# Reading the interface of an antibody designed against ThiS

The target is the bacterial thiamine biosynthesis protein ThiS: METVSVNGNIIEWTEGMTVRDVLNVMKYTFKLLIVDVNGEHVKRDQYDTYKVPKNSEVNVIHLMSGG

The starting antibody Fv, with each chain numbered sequentially: VH: QVQLPESGPRLVKPSETLSLTCSVSGESDPNSVTLFTWIRQHPGKGLEWIGNIDEYGDTDYSPSLKTRLTISIDTSKNQFYLRLNSATAADTAVYYCARRDEKYNHRTGRIEYTTVWGQGTTVTVSS VL: DIVMTQSPLSLPVTPGEPASISCRSSQSLLNVDGNNNLDWYLQKPGQSPQLLIYLASNRASGVPDRFSGSGSGTYFTLKISRVEAEDVGVYYCMQTLETPWTFGQGTKVEIK

Backbone model:
Amino acid sequence: METVSVNGNIIEWTEGMTVRDVLNVMKYTFKLLIVDVNGEHVKRDQYDTYKVPKNSEVNVIHLMSGG
Amino acid sequence: QVQLPESGPRLVKPSETLSLTCSVSGESDPNSVTLFTWIRQHPGKGLEWIGNIDEYGDTDYSPSLKTRLTISIDTSKNQFYLRLNSATAADTAVYYCARRDEKYNHRTGRIEYTTVWGQGTTVTVSS
Amino acid sequence: DIVMTQSPLSLPVTPGEPASISCRSSQSLLNVDGNNNLDWYLQKPGQSPQLLIYLASNRASGVPDRFSGSGSGTYFTLKISRVEAEDVGVYYCMQTLETPWTFGQGTKVEIK
Repeated sequence: METVSVNGNIIEWTEGMTVRDVLNVMKYTFKLLIVDVNGEHVKRDQYDTYKVPKNSEVNVIHLMSGG
Repeated sequence: QVQLPESGPRLVKPSETLSLTCSVSGESDPNSVTLFTWIRQHPGKGLEWIGNIDEYGDTDYSPSLKTRLTISIDTSKNQFYLRLNSATAADTAVYYCARRDEKYNHRTGRIEYTTVWGQGTTVTVSS
Repeated sequence: DIVMTQSPLSLPVTPGEPASISCRSSQSLLNVDGNNNLDWYLQKPGQSPQLLIYLASNRASGVPDRFSGSGSGTYFTLKISRVEAEDVGVYYCMQTLETPWTFGQGTKVEIK
């Protein structure tokens, strides 16, 4: 099974998986995030097109709560 | 260096709209997430948060001002704006804009950030 | 809303002495990412506020090392190891964990 690490949590990787897919699997619906894939910042306008490599380390930082 | 001059009319009549522009200069870091903020300070008083807007136009407003408040951004001009409708004397204050940049340092696992405030502009609401 | 309470509200100091300002929040400021979303600002007379400490304990760029921040959860402290005359002004804590962002009332530091 091929995987991706998200904030230290292991999820299954699938071919063509995007940052948006990762956020959806993790249920990260926060308004303002920093997303880092293997040291690269992924902007919000890239979430739907940025393909996450297998065995990647993804870090999702929540900047604030509320709203 | 980032600079944030505020501009707009300094005298506003009651019931009119208070309107300010914040002009942002300096290079943005494409690896940062940026948030723009309006804050005010009433004469002789402390600081009061008005609202935020991000670089995508998403806003959060102070509940006490929300019904009168609009914050907007024009990224092509590097400007963001404050409109406060139906001004009263209670809106007399120094108005500040601010820019907050945050980024994740992958090597250290830490968030790094900077914030820069404008010099402030005094708005008086008076007949 | 998260209420921020500073103590003391007025702090007369002698240059060369240490100073300490506390800030309490009505809720924990610990974020899910492990940071405390608490900043300290100094507003010198006639100036806009300037950032001193972010995320409870990190000094902002250009801030002298005599300034330090500590604390977690609901109680935070700003310390000045040796006060200088240029340190006078009003110090504010601010939480950024959730909107509305809220400030402490301010602590006026002045030379006695």

Every structure and effect described here comes from a computer model's prediction, not from measurement.

## Heavy CDR-H2 and CDR-H3

What happens when heavy D54N turns an acid in CDR-H2 into an amide?

Prediction: The variant is predicted to bind far worse than the starting design. Heavy Asp54 forms a salt bridge with target Arg44, on a helix, and with asparagine the model cannot place the antibody reliably. The two side chains are similar in size, so the lost charge is the likely cause.

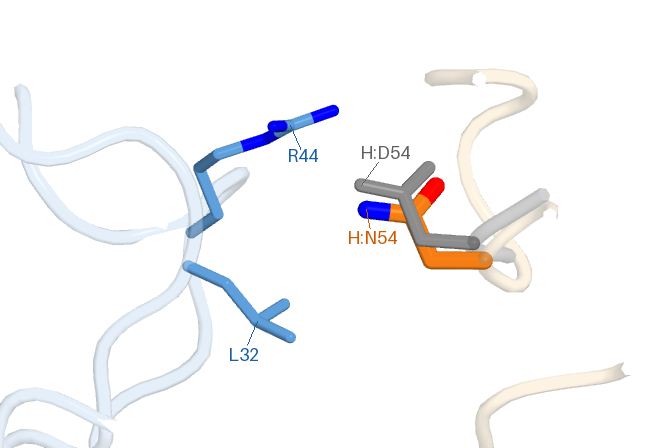
Heavy D54N laid onto the earlier pose, with the old side chain gray, the new one orange, and target Leu32 and Arg44 blue. Dashes in these pictures mark polar contacts in a single prediction; some don't hold up in repeat predictions, and the text doesn't count them.

How does heavy Y104T, exchanging a ring in CDR-H3 for a short branched side chain, fare?

Prediction: Binding is predicted to be far worse. Heavy Tyr104 lies across the target's strand residues Asp36, Asn59 and Ile61, while the variant has no dependable pose. Threonine keeps a hydroxyl but probably cannot cover that surface.

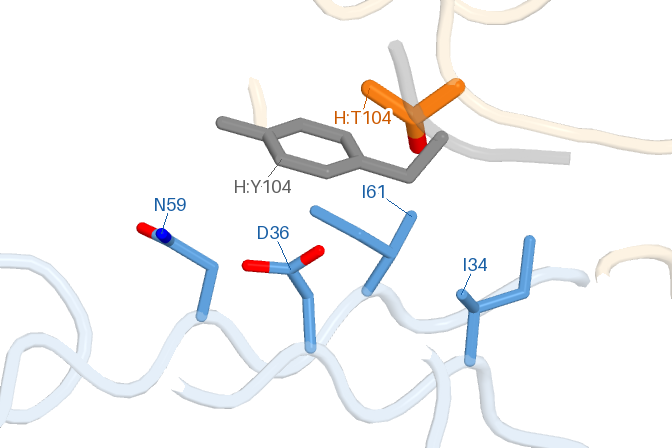
Heavy Y104T laid onto the earlier pose, beside target Ile34, Asp36, Asn59 and Ile61.

## The light loops and heavy CDR-H3

What if light D33Y brings an aromatic ring into CDR-L1?

Prediction: This variant is predicted to bind about as well, so the starting design remains the running best. Light Asp33 rests on target Ile61; tyrosine extends to target Val60 and His62 and hydrogen-bonds to the latter's backbone. Heavy Tyr56 also gains contact with target Leu32. However, light Asn31 and Val32 let go of target His62, and heavy Asp54 loses its salt bridge, so gains and losses may cancel.

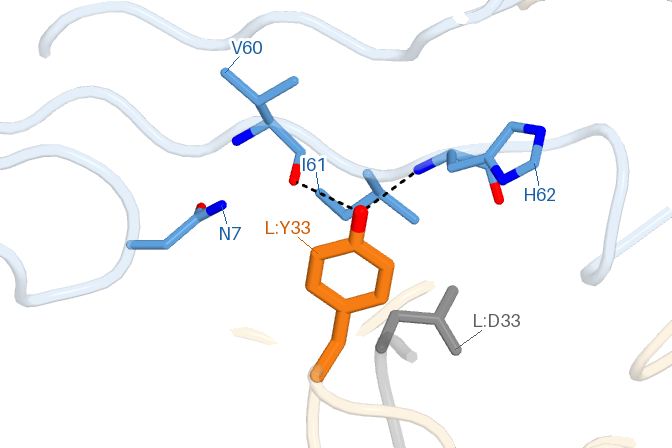
Light D33Y with target Asn7, Val60, Ile61 and His62.

Back in CDR-H3, what does heavy Y104E do?

Prediction: It is predicted to bind far worse. The tyrosine's packing on the strands gives way to an uncertain arrangement. Glutamate lacks the ring's broad face and may also be repelled by target Asp36.

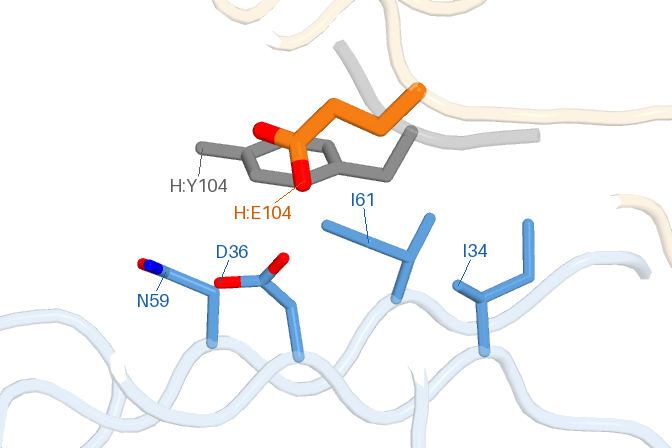
Heavy Y104E laid onto the earlier pose, near target Ile34, Asp36, Asn59 and Ile61.

What follows when light E98T removes a charge from CDR-L3?

Prediction: Computed binding is essentially unchanged, and the change is not kept. Glutamate and threonine both merely graze target Ser65, which suggests that neither contributes much in this pose.

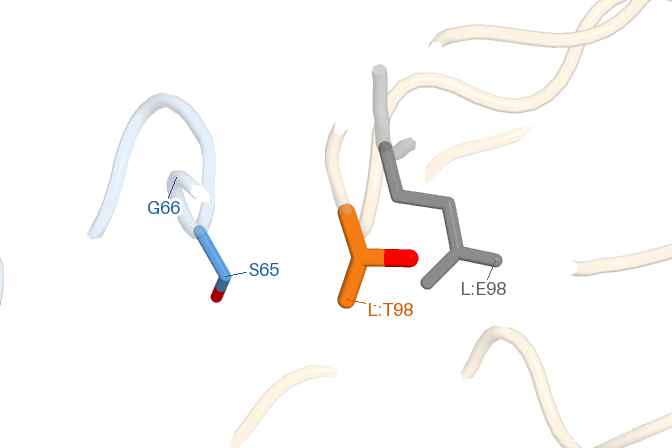
Light E98T beside target Ser65 and Gly66.

And if heavy Y104A trims the CDR-H3 ring to a methyl group?

Prediction: The design is predicted to bind worse, though the drop is smaller than with threonine or glutamate. Again no reliable pose replaces the packing on target Asp36, Asn59 and Ile61. All three replacements point to the value of the ring, but the contacts do not explain why alanine costs less.

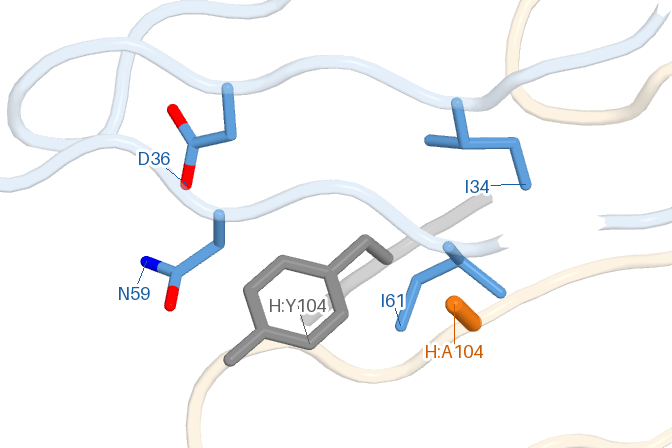
Heavy Y104A with target Ile34, Asp36, Asn59 and Ile61.

How does CDR-L3 respond to the more hydrophobic side chain of light T96I?

Prediction: Worse binding is predicted. Light Thr96 only brushes target Leu63 and Met64, yet isoleucine leaves the docking uncertain. Such faint contacts do not account for the loss; perhaps threonine helps shape its own loop.

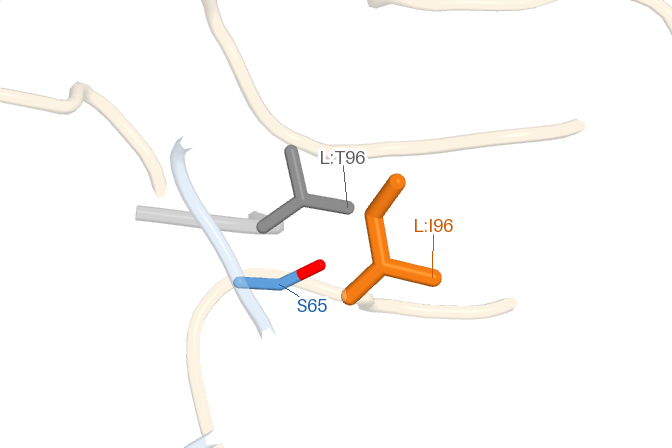
Light T96I near target Ser65.

## The interface edges in CDR-H1, CDR-H2 and CDR-L1

What comes of heavy P30L, which replaces a proline in CDR-H1?

Prediction: This design is predicted to bind worse. Heavy Pro30 makes only glancing contact with target His41 and Lys43, and the leucine variant cannot be placed with confidence. A branched, greasy side chain may fit this polar edge poorly.

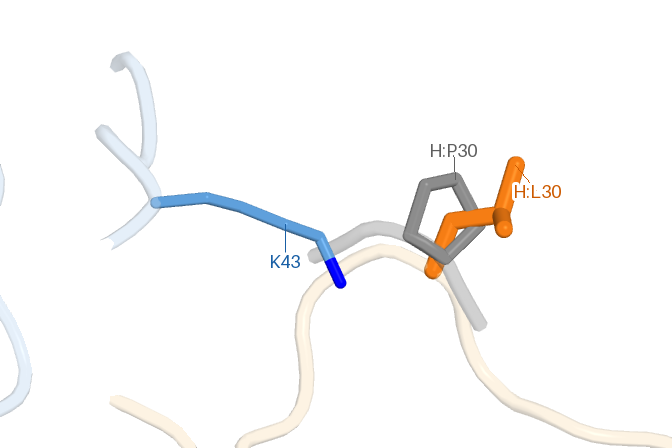
Heavy P30L near target Lys43.

What about introducing a proline into CDR-H2, with heavy N52P?

Prediction: The variant is predicted to bind far worse. Heavy Asn52 scarcely reaches target Met64, so lost contact hardly explains why no trustworthy pose remains. Proline restricts the backbone and removes its amide hydrogen, which could distort the loop that presents heavy Asp54 and Asp58 to target Arg44.

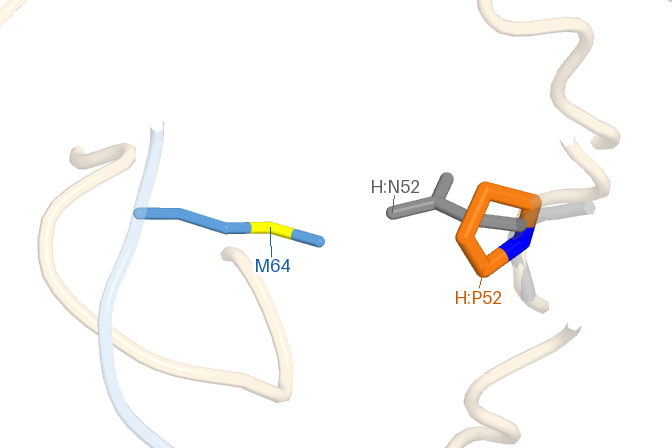
Heavy N52P laid onto the earlier pose, with target Met64.

What happens when light N37L swaps a polar CDR-L1 side chain for a nonpolar one?

Prediction: It is predicted to bind better and becomes the running best. Light Asn37 hydrogen-bonds to the backbone of target Leu63, whereas leucine just touches target Leu63 and Met64. Nearby, light Asp33 gains a hydrogen bond to target His62. Leucine may suit these greasy neighbours, or let its loop settle more favorably.

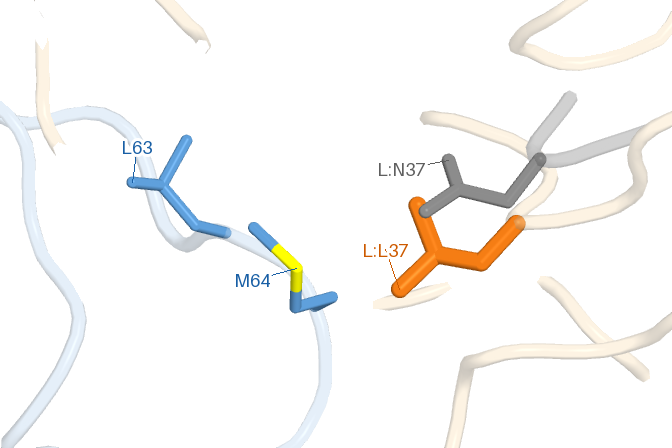
Light N37L beside target Leu63 and Met64.

With light Leu37 carried forward, what does heavy N31S do in CDR-H1?

Prediction: Modelled binding stays about level, and the change is set aside. Heavy Asn31 hydrogen-bonds through its backbone to target His41. In the variant the pose shifts: heavy Ser31 lies against target Ser65, and light Glu98 forms a salt bridge with target Lys27. A similar outcome can thus conceal a different arrangement.

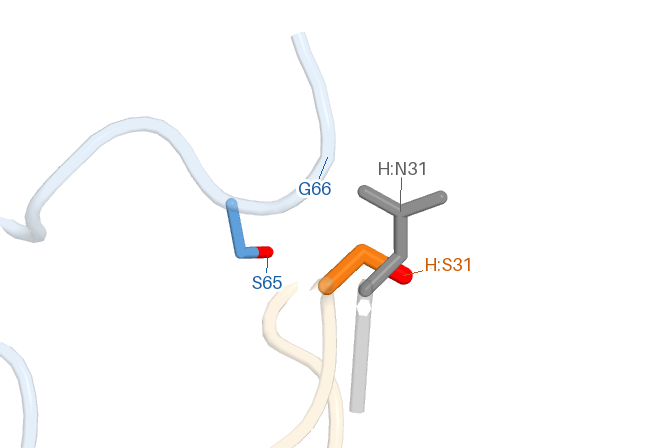
Heavy N31S with the old binder laid onto the new pose, near target Ser65 and Gly66.

How does a positive charge in CDR-H1, from heavy P30K, fare?

Prediction: It is predicted to bind about as well as the running best, which stays in place. The backbone of heavy Pro30 now hydrogen-bonds to target Lys43, while lysine makes no consistent target contact. Proline therefore seems dispensable here. Lysine may tolerate solvent better than leucine, although that earlier step starts from a different design.

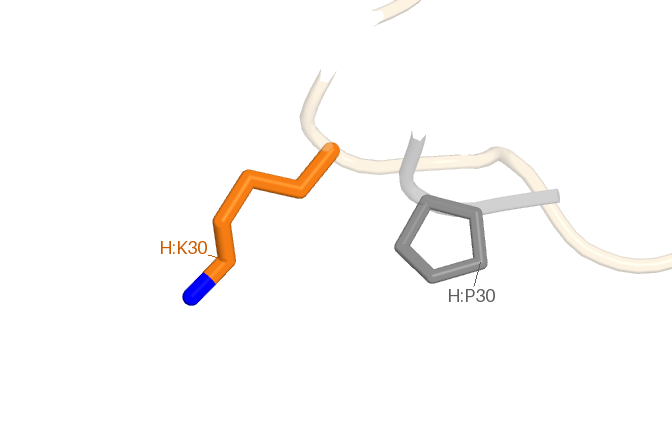
Heavy P30K with the old binder laid onto the new pose, and no target residue close enough to draw.

## Heavy CDR-H3 and CDR-H1

What if heavy E102Y replaces an acid in CDR-H3 with a ring?

Prediction: The design is predicted to bind far better, and the change joins light N37L in the running best. Both side chains sit against target Leu63, but an aromatic face plausibly suits leucine better than a carboxylate does. New contacts also appear elsewhere: heavy Asp58 meets target Lys31, heavy Ile111 meets target Ile34, and light Asn31 hydrogen-bonds to the backbone of target Met64.

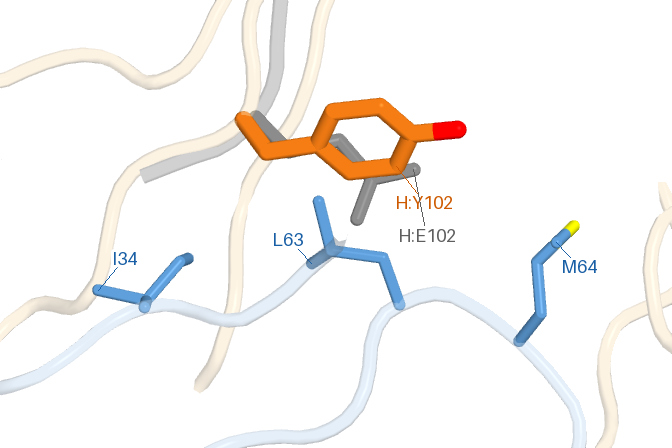
Heavy E102Y with target Ile34, Leu63 and Met64.

What does heavy N31S do now that heavy Tyr102 is present?

Prediction: Predicted binding is again about the same, so asparagine stays. This time both residues hydrogen-bond to target His41 through their backbone, an interaction that need not depend on the side chain.

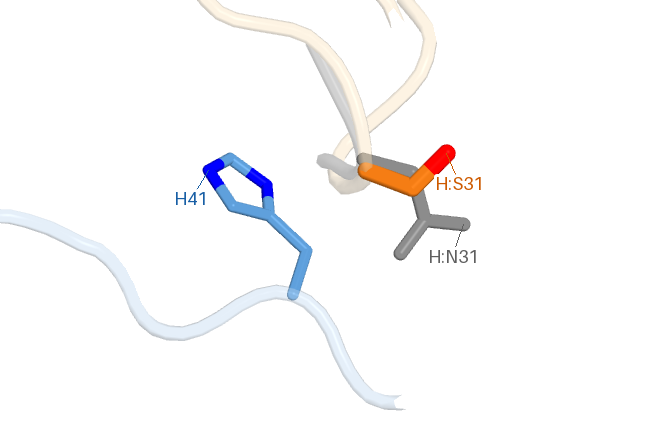
Heavy N31S beside target His41.

What is the effect of heavy I111R, which puts a long, charged side chain in CDR-H3?

Prediction: This variant is predicted to bind better and takes over as the running best. Heavy Ile111 contacts target Ile34 and Ile61; arginine keeps the latter, while heavy Tyr102 takes up the former. Heavy Pro30, Asn31 and Ser32 lose backbone hydrogen bonds to target His41 or Lys43. Arginine's hydrocarbon stem may preserve packing while its tip stays solvated, but the contacts alone do not explain the gain.

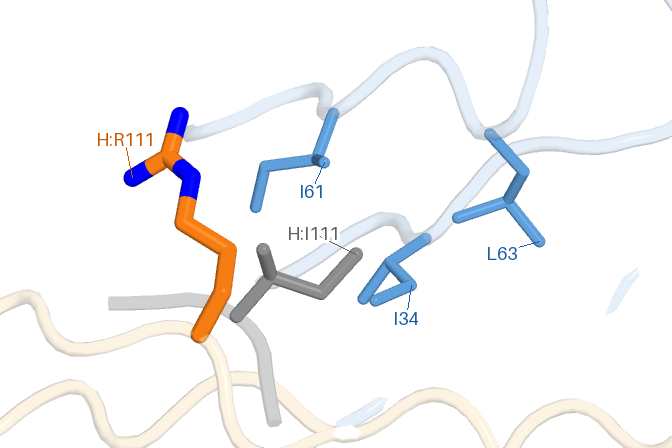
Heavy I111R with target Ile34, Ile61 and Leu63.

## The whole interface

The best design overall carries light N37L + heavy E102Y + heavy I111R and is predicted to bind far better than the start, with a confidently modelled interface: VH: QVQLPESGPRLVKPSETLSLTCSVSGESDPNSVTLFTWIRQHPGKGLEWIGNIDEYGDTDYSPSLKTRLTISIDTSKNQFYLRLNSATAADTAVYYCARRDYKYNHRTGRREYTTVWGQGTTVTVSS VL: DIVMTQSPLSLPVTPGEPASISCRSSQSLLNVDGNNLLDWYLQKPGQSPQLLIYLASNRASGVPDRFSGSGSGTYFTLKISRVEAEDVGVYYCMQTLETPWTFGQGTKVEIK

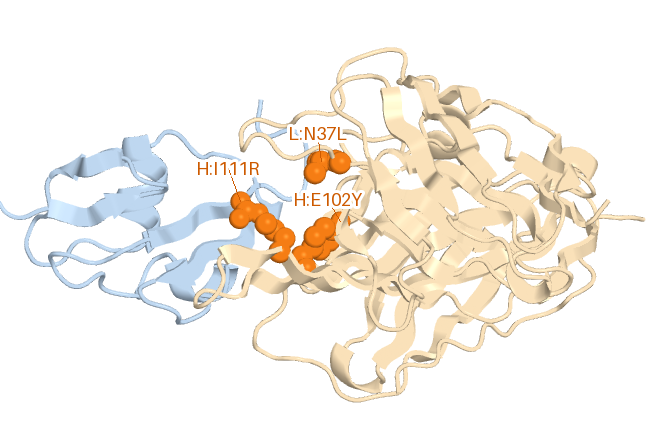
The final complex, with the target pale blue, the binder pale orange, and side chains that differ from the start as orange spheres.

So what does ThiS want from a binder? The predictions favor aromatic cover for its strands and the adjoining loop: heavy Tyr102 on target Ile34 and Leu63, and heavy Tyr104 across target Ile34, Asp36, Asn59 and Ile61. Alongside these rings, arginine is preferred to isoleucine at heavy position 111.

The target's basic patch is matched by acids. In the final model, heavy Asp54 and Asp58 pair with target Arg44, heavy Asp58 also with target Lys31, and heavy Glu55 with target Lys43, although only heavy Asp54 is tested directly. On the light chain, Leu37, Thr99 and Trp101 supply packing for target Met64, while light Asn31, Val32, Asp33 and Leu97 hydrogen-bond along target His62 to Ser65, mostly to its backbone.

The predictions disfavor neutralizing heavy Asp54, replacing heavy Tyr104 with a small or acidic residue, and introducing proline at heavy 52, leucine at heavy 30 or isoleucine at light 96. Those last three positions hardly meet the target in the starting model, so sparse contact does not mean a residue is free to change.